# What Does This Target Ask of an Antibody?

The target, a DUF1653 domain-containing protein from Pseudomonadota: MSDAPPSPHPSAAPTALPSSHGAGDPLAPLPEAPPGRYRHYKGGEYEVRGVVRHSETLEPLVLYRPLYGDSGLWVRPHAMFFGSVEVDGRAVPRFARIGD

The starting design, an antibody Fv with its heavy chain (HC) followed by its light chain (LC): VH: QVQLQHSGGGLEQPGGSLRISCAASGFTFRNAAMSWVRQAPGKGLQWVSTIEGPEDEEHYADSVRGRFTVSRDTSKNMVYLQMNSLRVEDTALYYCVKNEGYFQFWGQGTLVTVSS VL: DIQMTQSPATLSVSPGETVTLSCRASQSIYAAVAWYRHKAGQAPMILVSGASNLQSGAPARFSGSGYGTEFTLTITSLQSEDFAVYYCLQYAGFPYTFGQGTKVEVK

Folding the sequences together gives this model.
């Protein structure tokens, strides 16, 4: 992890691990995100690359990219990515894993 | 320089419809999240809607879900809010906001008034 | 939904004073809090993001702190333009929610 006196909090030294990042206050482990291909409920397909930590808020974010176009890498909160949405009165996964 | 130019406000009756628009410049529009935030007279700020992500996911406050639709046209750098089934409580100054996780750049707002 | 509760509702103070405004989230939102100053007739101005990151263009007299559920904004040496309404915003998840505001007014 971070070697520094850094940060934090759950959750790590450039200048600011959050000030609560003193001794004995480690960052929470990042949650899992199985790598592979996923289908969004609107039909697009995406590749998940892993989970990263937002440097400002420390929130865990899924790192992913569309399998269409060339817009590159994106992040989305982990809880949102793996949450559900309501479509036509039914709860469906926001993203469903469809392969490697 | 980020610029957000409003249009389309005005007066409507309850049950009516109105579309408000926001023209964006000074940033890469197709990569940006765009939000609508409103303030009713004498009230605080209220988030209304966001369109975001490569998926163009739409998100709505409960008070407007099913009545309002957020959309965008990336070829014209426009974001829209279609407001149907308007109610008196929808009367507010509506801000278009460039969203970078939080509401960083705000337009000056457009007034929507709903009254009989 | 995540509720944001601001206190106090109103604060009557003199120029040059130091004040602290509070915002509490109904569940942990990490550090996903922003603070805004809103003067009548103008669009809101962002002051702080990520609980403690001062935004470019925000005066150095503003500082934020907090993590989890408890957050503060401190204004040192209040200036005339600081008599306004202040809002906190959580942006950890949809629906995004503002606190109800703290009005800072001249004593």
């Amino acid at each position: 992890m971070s070697d520094a006196p850094p940060s934090p909090h759950p959750s790590a030294a450039p200048t600011a691990l959050p000030s609560s990042h003193g001794a004995g206050d480690p960052l929470a482990p990042l949650p899992e995100a199985p790598p592979g291909r996923y289908r969004h409920y609107k039909g697009g397909e995406y590749e998940v690359r892993g989970v990263v930590r937002h440097s400002e808020t420390l929130e865990p974010l899924v790192l992913y990219r569309p399998l269409y176009g060339d817009s590159g890498l994106w992040v989305r909160p982990h809880a949102m990515f793996f949450g559900s949405v309501e479509v036509d009165g039914r709860a469906v996964p926001r993203f469903a894993r469809i392969g490697d | 320089q980020v610029q957000l130019q409003h249009s389309g406000g005005g007066l409507e009756q309850p049950g009516g419809s109105l579309r408000i628009s926001c023209a964006a410049s000074g940033f890469t529009f197709r990569n940006a999240a765009m939000s609508w935030v409103r303030q009713a007279p004498g009230k605080g700020l209220q988030w209304v809607s966001t369109i975001e992500g490569p998926e163009d996911e739409e998100h709505y406050a409960d008070s407007v879900r099913g009545r309002f639709t957020v959309s965008r046209d990336t070829s014209k750098n426009m974001v829209y809010l279609q407001m149907n089934s308007l109610r008196v409580e929808d009367t507010a100054l509506y801000y278009c906001v460039k969203n970078e996780g939080y509401f960083q750049f705000w337009g000056q707002g457009t007034l929507v008034t709903v009254s009989s | 939904d995540i509720q944001m509760t601001q206190s106090p509702a109103t604060l009557s103070v003199s120029p040059g004073e130091t004040v602290t405004l509070s915002c509490r989230a109904s569940q942990s939102i990490y550090a996903a809090v922003a603070w805004y100053r809103h003067k009548a007739g103008q669009a809101p101005m962002i002051l702080v993001s990520g609980a403690s990151n001062l935004q470019s263009g925000a005066p150095a007299r503003f500082s934020g702190s907090g993590y989890g559920t408890e957050f503060t904004l401190t204004i040192t040496s209040l200036q005339s333009e600081d008599f306004a309404v202040y809002y906190c915003l959580q942006y950890a998840g949809f629906p995004y929610t503002f606190g109800q505001g703290t009005k800072v007014e001249v004593k």

Where do the two meet? On the target, the site is built largely from strands and loops. It offers basic residues (His40, Lys42, Arg76, Arg94), aromatic ones (Tyr46, Tyr64, Trp74, Phe95) and an acidic stretch around Glu56 and Glu59. In the starting design, CDR-H2 does much of the work: HC Glu52, Glu55 and Glu57 form salt bridges with target arginines, while HC Pro54 sits among Tyr46, Tyr64, Pro66 and Trp74. The light chain covers Thr57, Glu59 and Pro60.

Both the structures and the verdicts here are computed; no affinity was measured. Residues are numbered sequentially along each chain.

## 1. LC A32S/S49K

Is the LC A32S/S49K variant predicted to be a stronger binder than the starting design? Yes, stronger, and it becomes the best design so far. LC Ala32, in CDR-L1, packed against target Thr57; Ser32 holds no steady contact. LC Ser49, in the framework, hydrogen-bonded to target Glu56, and Lys49 makes no lasting contact in its place. The pose shifts, and LC Tyr30 now packs on Thr57. The contacts alone don't explain the gain, though lysine's positive charge may suit this acidic stretch.

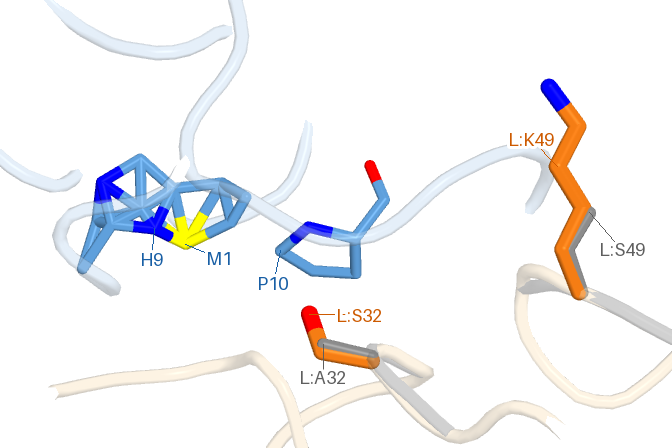
LC A32S/S49K near target Met1, His9 and Pro10, with the old binder laid onto the new pose: old side chains gray, new ones orange, target residues blue. Only one of the repeated predictions is pictured each time, with dashes for its possible hydrogen bonds; a bond that most other predictions lack is treated as absent in the text.

## 2. HC E52Y/LC Y96R

What do HC E52Y and LC Y96R together do to the predicted affinity? It decreases sharply, so the best design so far stays as it was. HC Glu52, in CDR-H2, had a salt bridge with target Arg76; Tyr52 packs on Arg76 and Met80 instead. LC position 96, in CDR-L3, has no steady contact before or after. HC Glu57 picks up a salt bridge with Arg76, but HC Pro54 loses Tyr46. A likely reason is that tyrosine cannot replace glutamate's charge opposite an arginine.

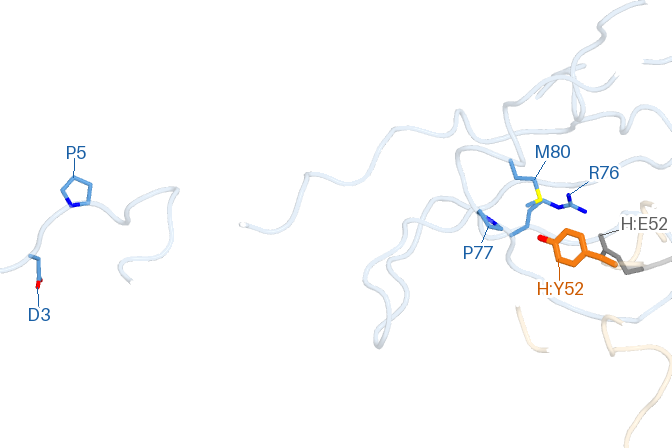
HC E52Y with target Asp3, Pro5, Arg76, Pro77 and Met80.

## 3. HC G53D/LC Y96H

Which label fits the predicted effect of HC G53D with LC Y96H: beneficial, detrimental or neutral? Detrimental, and strongly so; the variant is set aside. HC Gly53, in CDR-H2, only grazed target Trp74 and Arg76. Asp53 packs on Trp74 and makes a backbone hydrogen bond to Arg76. LC His96, like the tyrosine before it, has no steady contact. LC Tyr30 trades Thr57 for Glu59 and Pro60. On paper the interface looks fuller, so the contacts don't explain the loss.

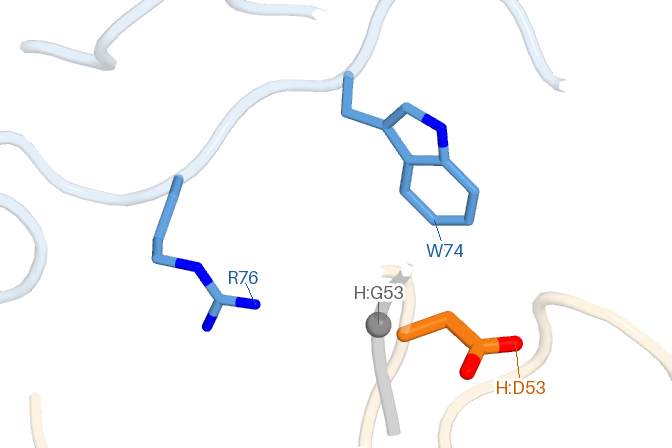
HC G53D with target Trp74 and Arg76.

## 4. HC N31L/LC A31G

How would you classify the predicted effect of HC N31L with LC A31G on interface affinity: enhancing, neutral or detrimental? Detrimental, and the best design so far is unchanged. HC Asn31, in CDR-H1, packs on target Trp74; Leu31 keeps that contact and adds Ser71. LC position 31, in CDR-L1, has no steady contact with either residue. Elsewhere, HC Glu57 no longer packs on Arg94, and LC Tyr30 leaves Thr57. Those losses may matter, but neither mutation can be blamed alone.

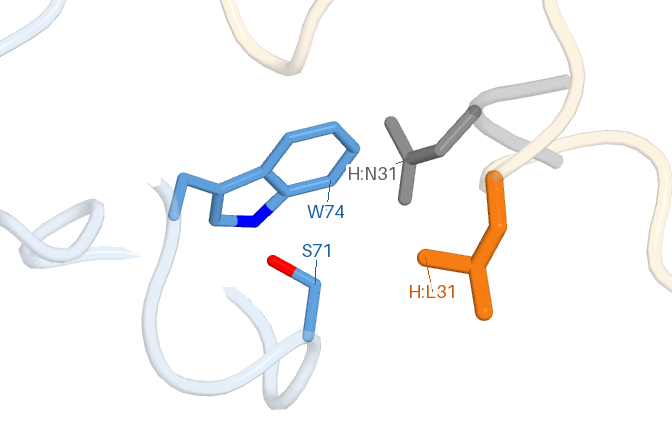
HC N31L with target Ser71 and Trp74.

## 5. HC N31Y/LC A92V

Is the HC N31Y/LC A92V variant predicted to bind more strongly? No, it is expected to bind about as well, and it does not replace the best design so far. HC Tyr31 packs on target Trp74, as asparagine did, and also reaches Ser71. LC position 92, in CDR-L3, stays without steady contact. HC His59 gains Met80, while HC Pro54 loses Tyr64 and HC Glu57 loses Tyr41. Perhaps these gains and losses roughly cancel.

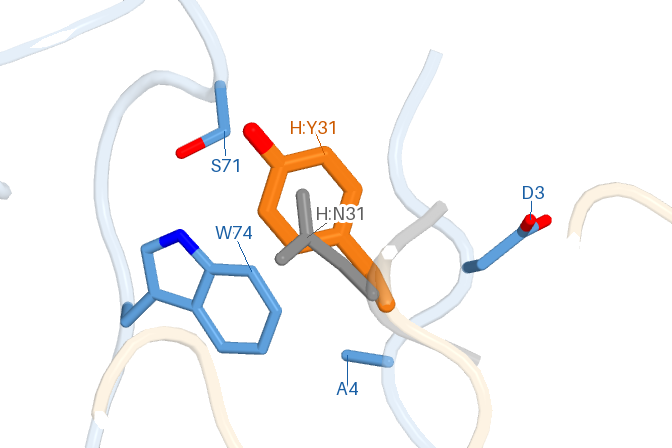
HC N31Y with target Asp3, Ala4, Ser71 and Trp74.

## 6. LC G93N/F94K

What happens to the predicted affinity with LC G93N and F94K? It decreases, so the variant is not kept. Both positions lie in CDR-L3, and neither has a steady target contact before or after. The visible changes are on the heavy chain: in the shifted pose, Glu57 stops packing on target His40 and Tyr41 and touches Met80 instead, while Glu55 packs on Arg76. The loss of Glu57's usual neighbors may contribute, though the contacts don't show how the light chain would cause it.

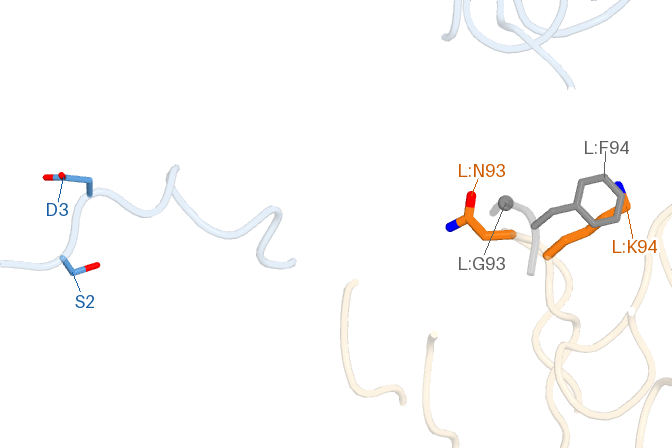
LC G93N/F94K with target Ser2 and Asp3.

## 7. HC P54L/LC S32K

Beneficial, detrimental or neutral: which label suits the prediction for HC P54L with LC S32K? Detrimental, by a wide margin; the best design so far stands. HC Pro54, in CDR-H2, packed on target Tyr46, Tyr64, Pro66 and Trp74 and made a backbone hydrogen bond to Tyr68. Leu54 loses both Tyr46 and that bond. Beside it, HC Glu55 gives up its salt bridge with Arg76 and its contacts with Tyr64. LC Lys32, in CDR-L1, does gain a salt bridge with Glu59. That new bridge presumably cannot repay what CDR-H2 loses.

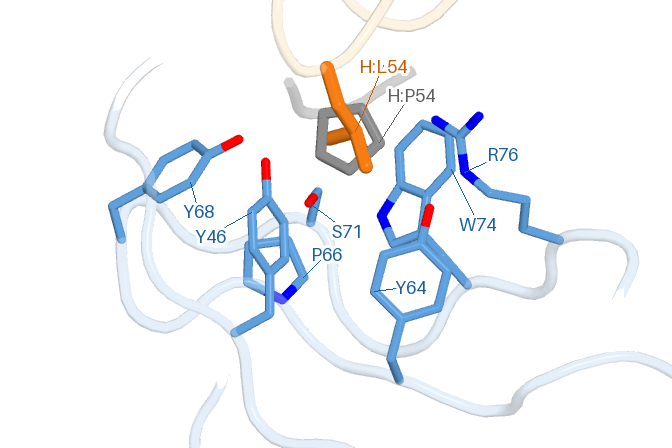
HC P54L with target Tyr46, Tyr64, Pro66, Tyr68, Ser71, Trp74 and Arg76.

## 8. LC Y91T/F94D

Is the predicted effect of LC Y91T with F94D on affinity enhancing, neutral or detrimental? Detrimental, and nothing is carried forward. Both CDR-L3 positions lack steady target contacts before and after. HC Glu57 gains a salt bridge with target Arg76, while LC Tyr30 loses Thr57. At position 94, lysine and now aspartate have each appeared in a weaker predicted binder. One inference is that losing the aromatic ring matters more than which charge replaces it, but both variants carried a second mutation.

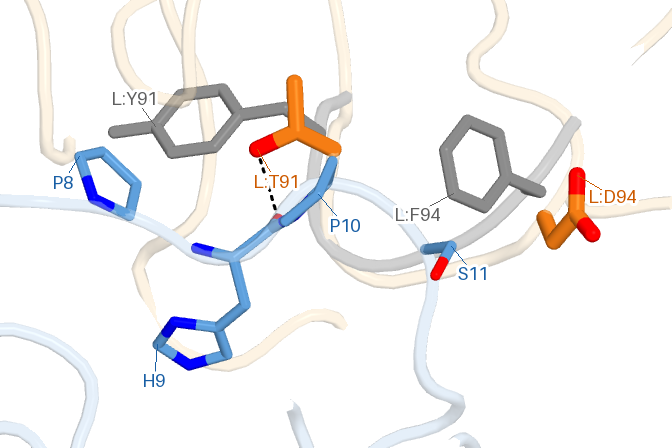
LC Y91T/F94D near target Pro8, His9, Pro10 and Ser11, with the old binder laid onto the new pose.

## 9. HC D56W/LC N53H

Is the variant with HC D56W and LC N53H predicted to be a stronger binder? Yes, stronger, and it becomes the best design so far. HC position 56, in CDR-H2, keeps its backbone hydrogen bond to target Lys42 when tryptophan replaces aspartate. LC Asn53, in CDR-L2, had no steady contact; His53 packs on Glu56. HC Glu55 adds a backbone hydrogen bond to Lys42, and LC Tyr30 moves from Thr57 to Glu59 and Pro60. HC Glu58, however, loses its salt bridge with Lys42. Histidine can carry positive charge, which may suit Glu56, but the two mutations' shares cannot be separated.

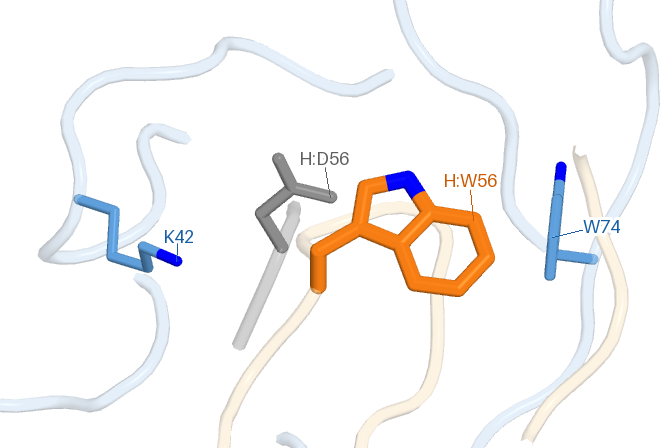
HC D56W with target Lys42 and Trp74.

## 10. HC E55D/LC A92W

How do HC E55D and LC A92W change the predicted affinity? It decreases greatly, so the best design so far holds. HC Glu55, in CDR-H2, packed on target His40, Tyr46, Tyr64 and Phe95, hydrogen-bonded to Tyr64 and Lys42, and bridged Arg76. Asp55 retains only His40 and the Arg76 salt bridge. LC Trp92, in CDR-L3, gains packing on Thr57 and Glu59. The likely reason is size: aspartate has the same charge but a shorter side chain.

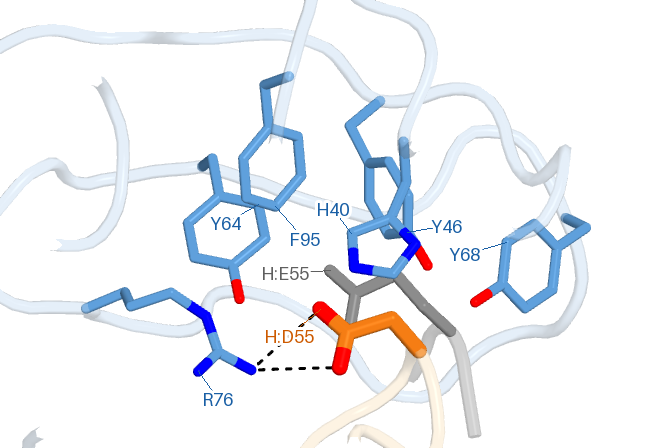
HC E55D with target His40, Tyr46, Tyr64, Tyr68, Arg76 and Phe95.

## 11. LC S32M/G50L

Which label would you choose for the predicted effect of LC S32M with G50L: beneficial, detrimental or neutral? Detrimental, strongly; the variant goes no further. LC Ser32, in CDR-L1, packed on target Thr57, and Met32 does not. LC Gly50, in CDR-L2, had only slight contact with Glu56 and Thr57; Leu50 has none that lasts. HC Glu55 also loses its backbone hydrogen bond to Lys42, and LC Tyr30 loses Glu59. Bulkier side chains may fit poorly here, though which one does the harm is unclear.

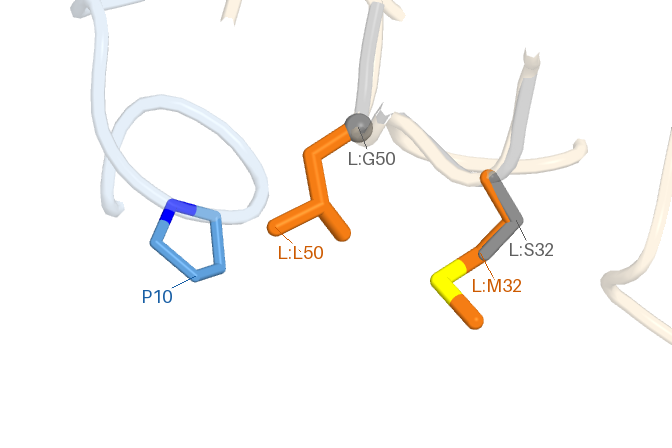
LC S32M/G50L near target Pro10, with the old binder laid onto the new pose.

## 12. LC S32A/Y96R

How is the effect of LC S32A with Y96R on predicted affinity best classed: enhancing, neutral or detrimental? Enhancing, and this variant becomes the best design so far. LC Ala32, the residue the starting design had in CDR-L1, packs on target Thr57 just as serine did. LC Arg96, in CDR-L3, makes no steady contact, nor did tyrosine. With no listed contact altered, the contacts don't explain the gain, and neither mutation can claim it.

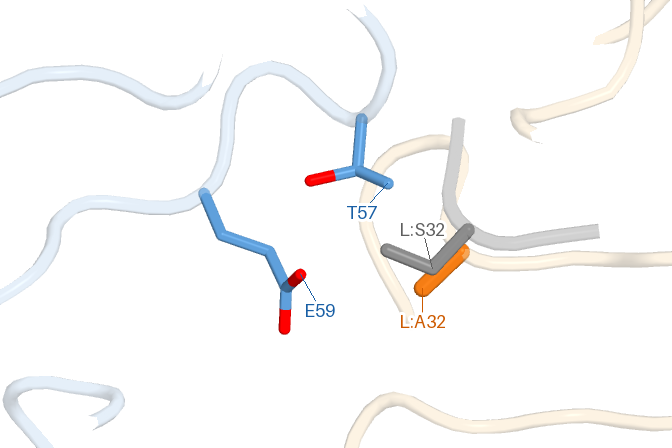
LC S32A with target Thr57 and Glu59.

## 13. LC Y30E/Y91L

Is the LC Y30E/Y91L variant predicted to be a stronger binder? No, it is expected to be much weaker, and the best design so far remains. LC Tyr30, in CDR-L1, packed on target Glu59 and Pro60; Glu30 packs on Thr57 instead. LC Tyr91, in CDR-L3, packed on Thr57, and Leu91 loses that contact. LC Ala31 loses its backbone hydrogen bond to Thr57 as well. Putting a negative charge near the target's acidic stretch is a plausible cost, but losing Tyr91 may also count.

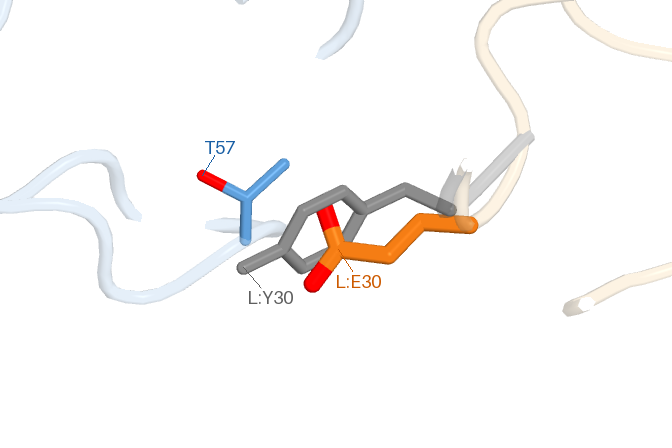
LC Y30E with target Thr57, with the old binder laid onto the new pose.

## 14. HC N31L/G53T

What effect do HC N31L and G53T have on the predicted affinity? It decreases, so neither is carried forward. HC Leu31, in CDR-H1, packs on target Trp74 just as asparagine does. HC Thr53, in CDR-H2, packs on Trp74 and makes a backbone hydrogen bond to Arg76, where glycine had only glancing contact. Meanwhile HC Glu55 loses its backbone hydrogen bond to Lys42. That loss may be part of the cost; the new contacts themselves don't explain it.

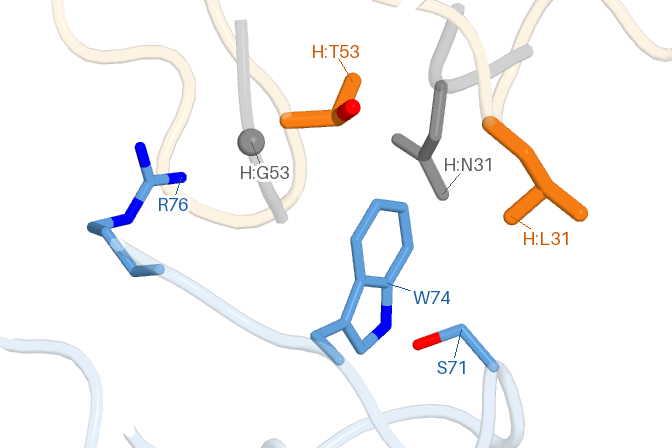
HC N31L/G53T with target Ser71, Trp74 and Arg76.

## 15. HC E52L/LC G50L

Would you label the predicted effect of HC E52L with LC G50L beneficial, detrimental or neutral? Detrimental, and heavily so; the best design so far is retained. HC Leu52, in CDR-H2, has no steady contact where glutamate bridged target Arg76. LC Leu50, in CDR-L2, only brushes Glu56. HC Glu57 gains a salt bridge with Arg76 and HC Glu58 one with Lys42, yet HC Pro54 loses Tyr64. Uncharged leucine cannot pair with Arg76, a probable part of the loss.

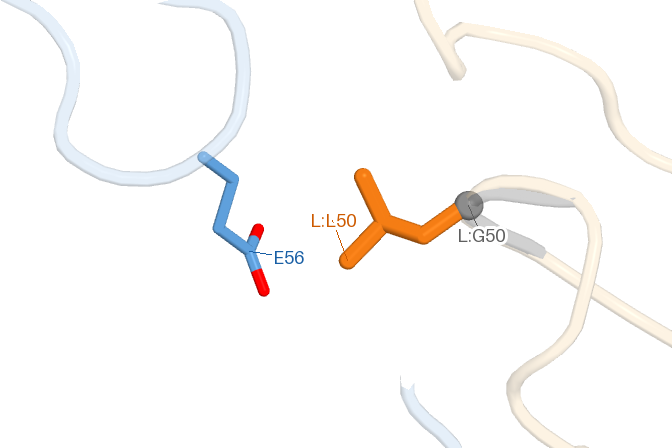
LC G50L with target Glu56, with the old binder laid onto the new pose.

## 16. HC E57G/LC S28E

How would you classify HC E57G with LC S28E by predicted effect on affinity: enhancing, neutral or detrimental? Detrimental, by a large margin, and the variant is dropped. HC Glu57, in CDR-H2, hydrogen-bonded to target His40, packed on His40 and Tyr41, and bridged Arg94. LC Ser28, in CDR-L1, had no steady contact. The model of this variant is too uncertain to read new contacts from. Still, glycine has no side chain with which to answer Arg94, which probably matters.

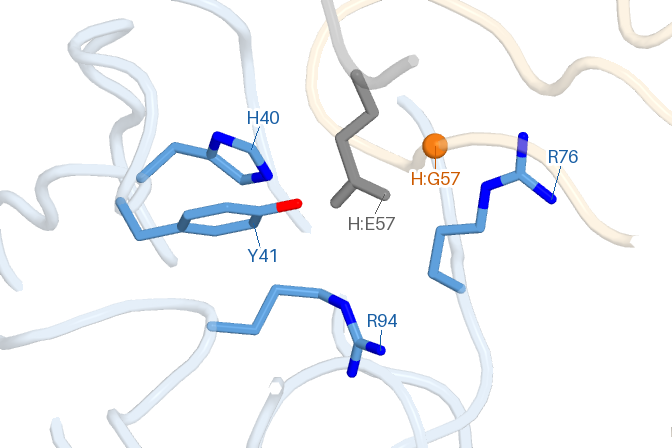
HC E57G with target His40, Tyr41, Arg76 and Arg94.

## 17. HC E52Y/LC S28F

Is the HC E52Y/LC S28F variant predicted to bind more strongly? No, it is expected to be a weaker binder, and the best design so far is kept. HC Tyr52 hydrogen-bonds to target Arg76 and packs on it, but the salt bridge made by glutamate is gone. LC Phe28, in CDR-L1, finds no steady contact, as serine had none. HC Glu57 adds a salt bridge with Arg76. Again, the missing charge at position 52 is the likeliest reason.

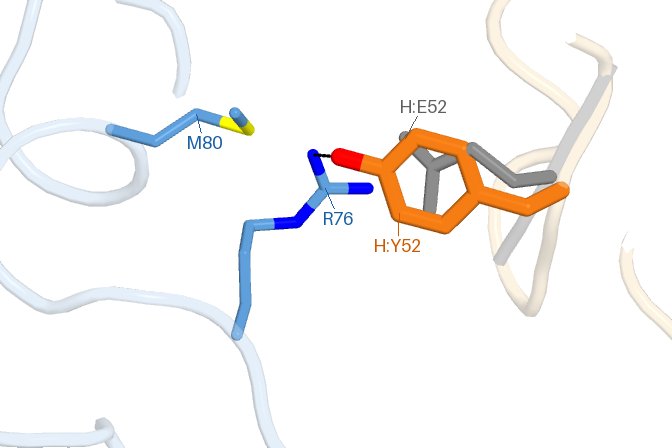
HC E52Y with target Arg76 and Met80.

## The best design overall

The LC S32A/Y96R variant finishes as the best design, predicted to bind far more strongly than the starting one. It differs from the start by HC D56W and LC S49K, N53H and Y96R; LC position 32 is alanine again. In its model, LC Lys49 forms a salt bridge with target Glu56.

The final design, HC followed by LC: VH: QVQLQHSGGGLEQPGGSLRISCAASGFTFRNAAMSWVRQAPGKGLQWVSTIEGPEWEEHYADSVRGRFTVSRDTSKNMVYLQMNSLRVEDTALYYCVKNEGYFQFWGQGTLVTVSS VL: DIQMTQSPATLSVSPGETVTLSCRASQSIYAAVAWYRHKAGQAPMILVKGASHLQSGAPARFSGSGYGTEFTLTITSLQSEDFAVYYCLQYAGFPRTFGQGTKVEVK

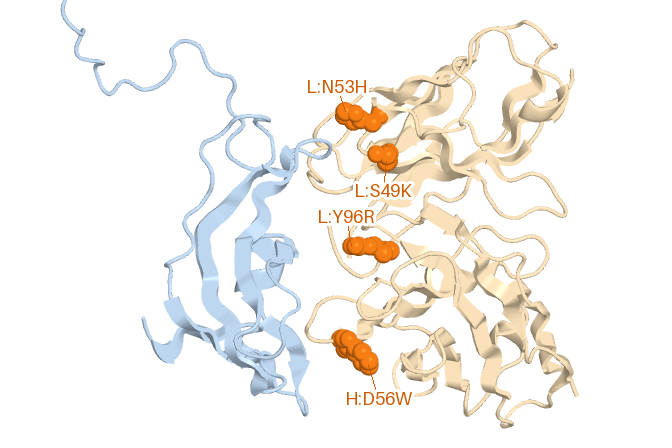
The whole final complex, with the target pale blue, the binder pale orange, and the side chains that differ from the start shown as orange spheres.

## What does this target want from a binder?

The predictions favor an acidic CDR-H2 facing the target's basic residues. HC position 52 wants glutamate for Arg76: tyrosine and leucine both accompany losses. Position 55 seems to want glutamate's length as well as its charge, and position 57 wants glutamate for His40 and Arg94. Between them, Pro54 suits the pocket of Tyr46, Tyr64, Pro66 and Trp74 better than leucine appears to. Every one of these mutations came with a partner, so some doubt remains.

On the light chain, the predictions favor tyrosine at position 30, beside Glu59 and Pro60, and small residues at position 32, beside Thr57. Near Glu56, Lys49 and His53 both belong to improved variants, though neither was tested alone. Aromatic residues look preferable at positions 91 and 94.

What should be avoided? Probably uncharged replacements at HC 52 and 57, a shortened acid at HC 55, a negative charge at LC 30, and leucine at LC 50. HC Gly53 is also best left alone: aspartate and threonine both gain contacts there, yet both appear in weaker predicted binders. More contacts do not always mean a better predicted binder.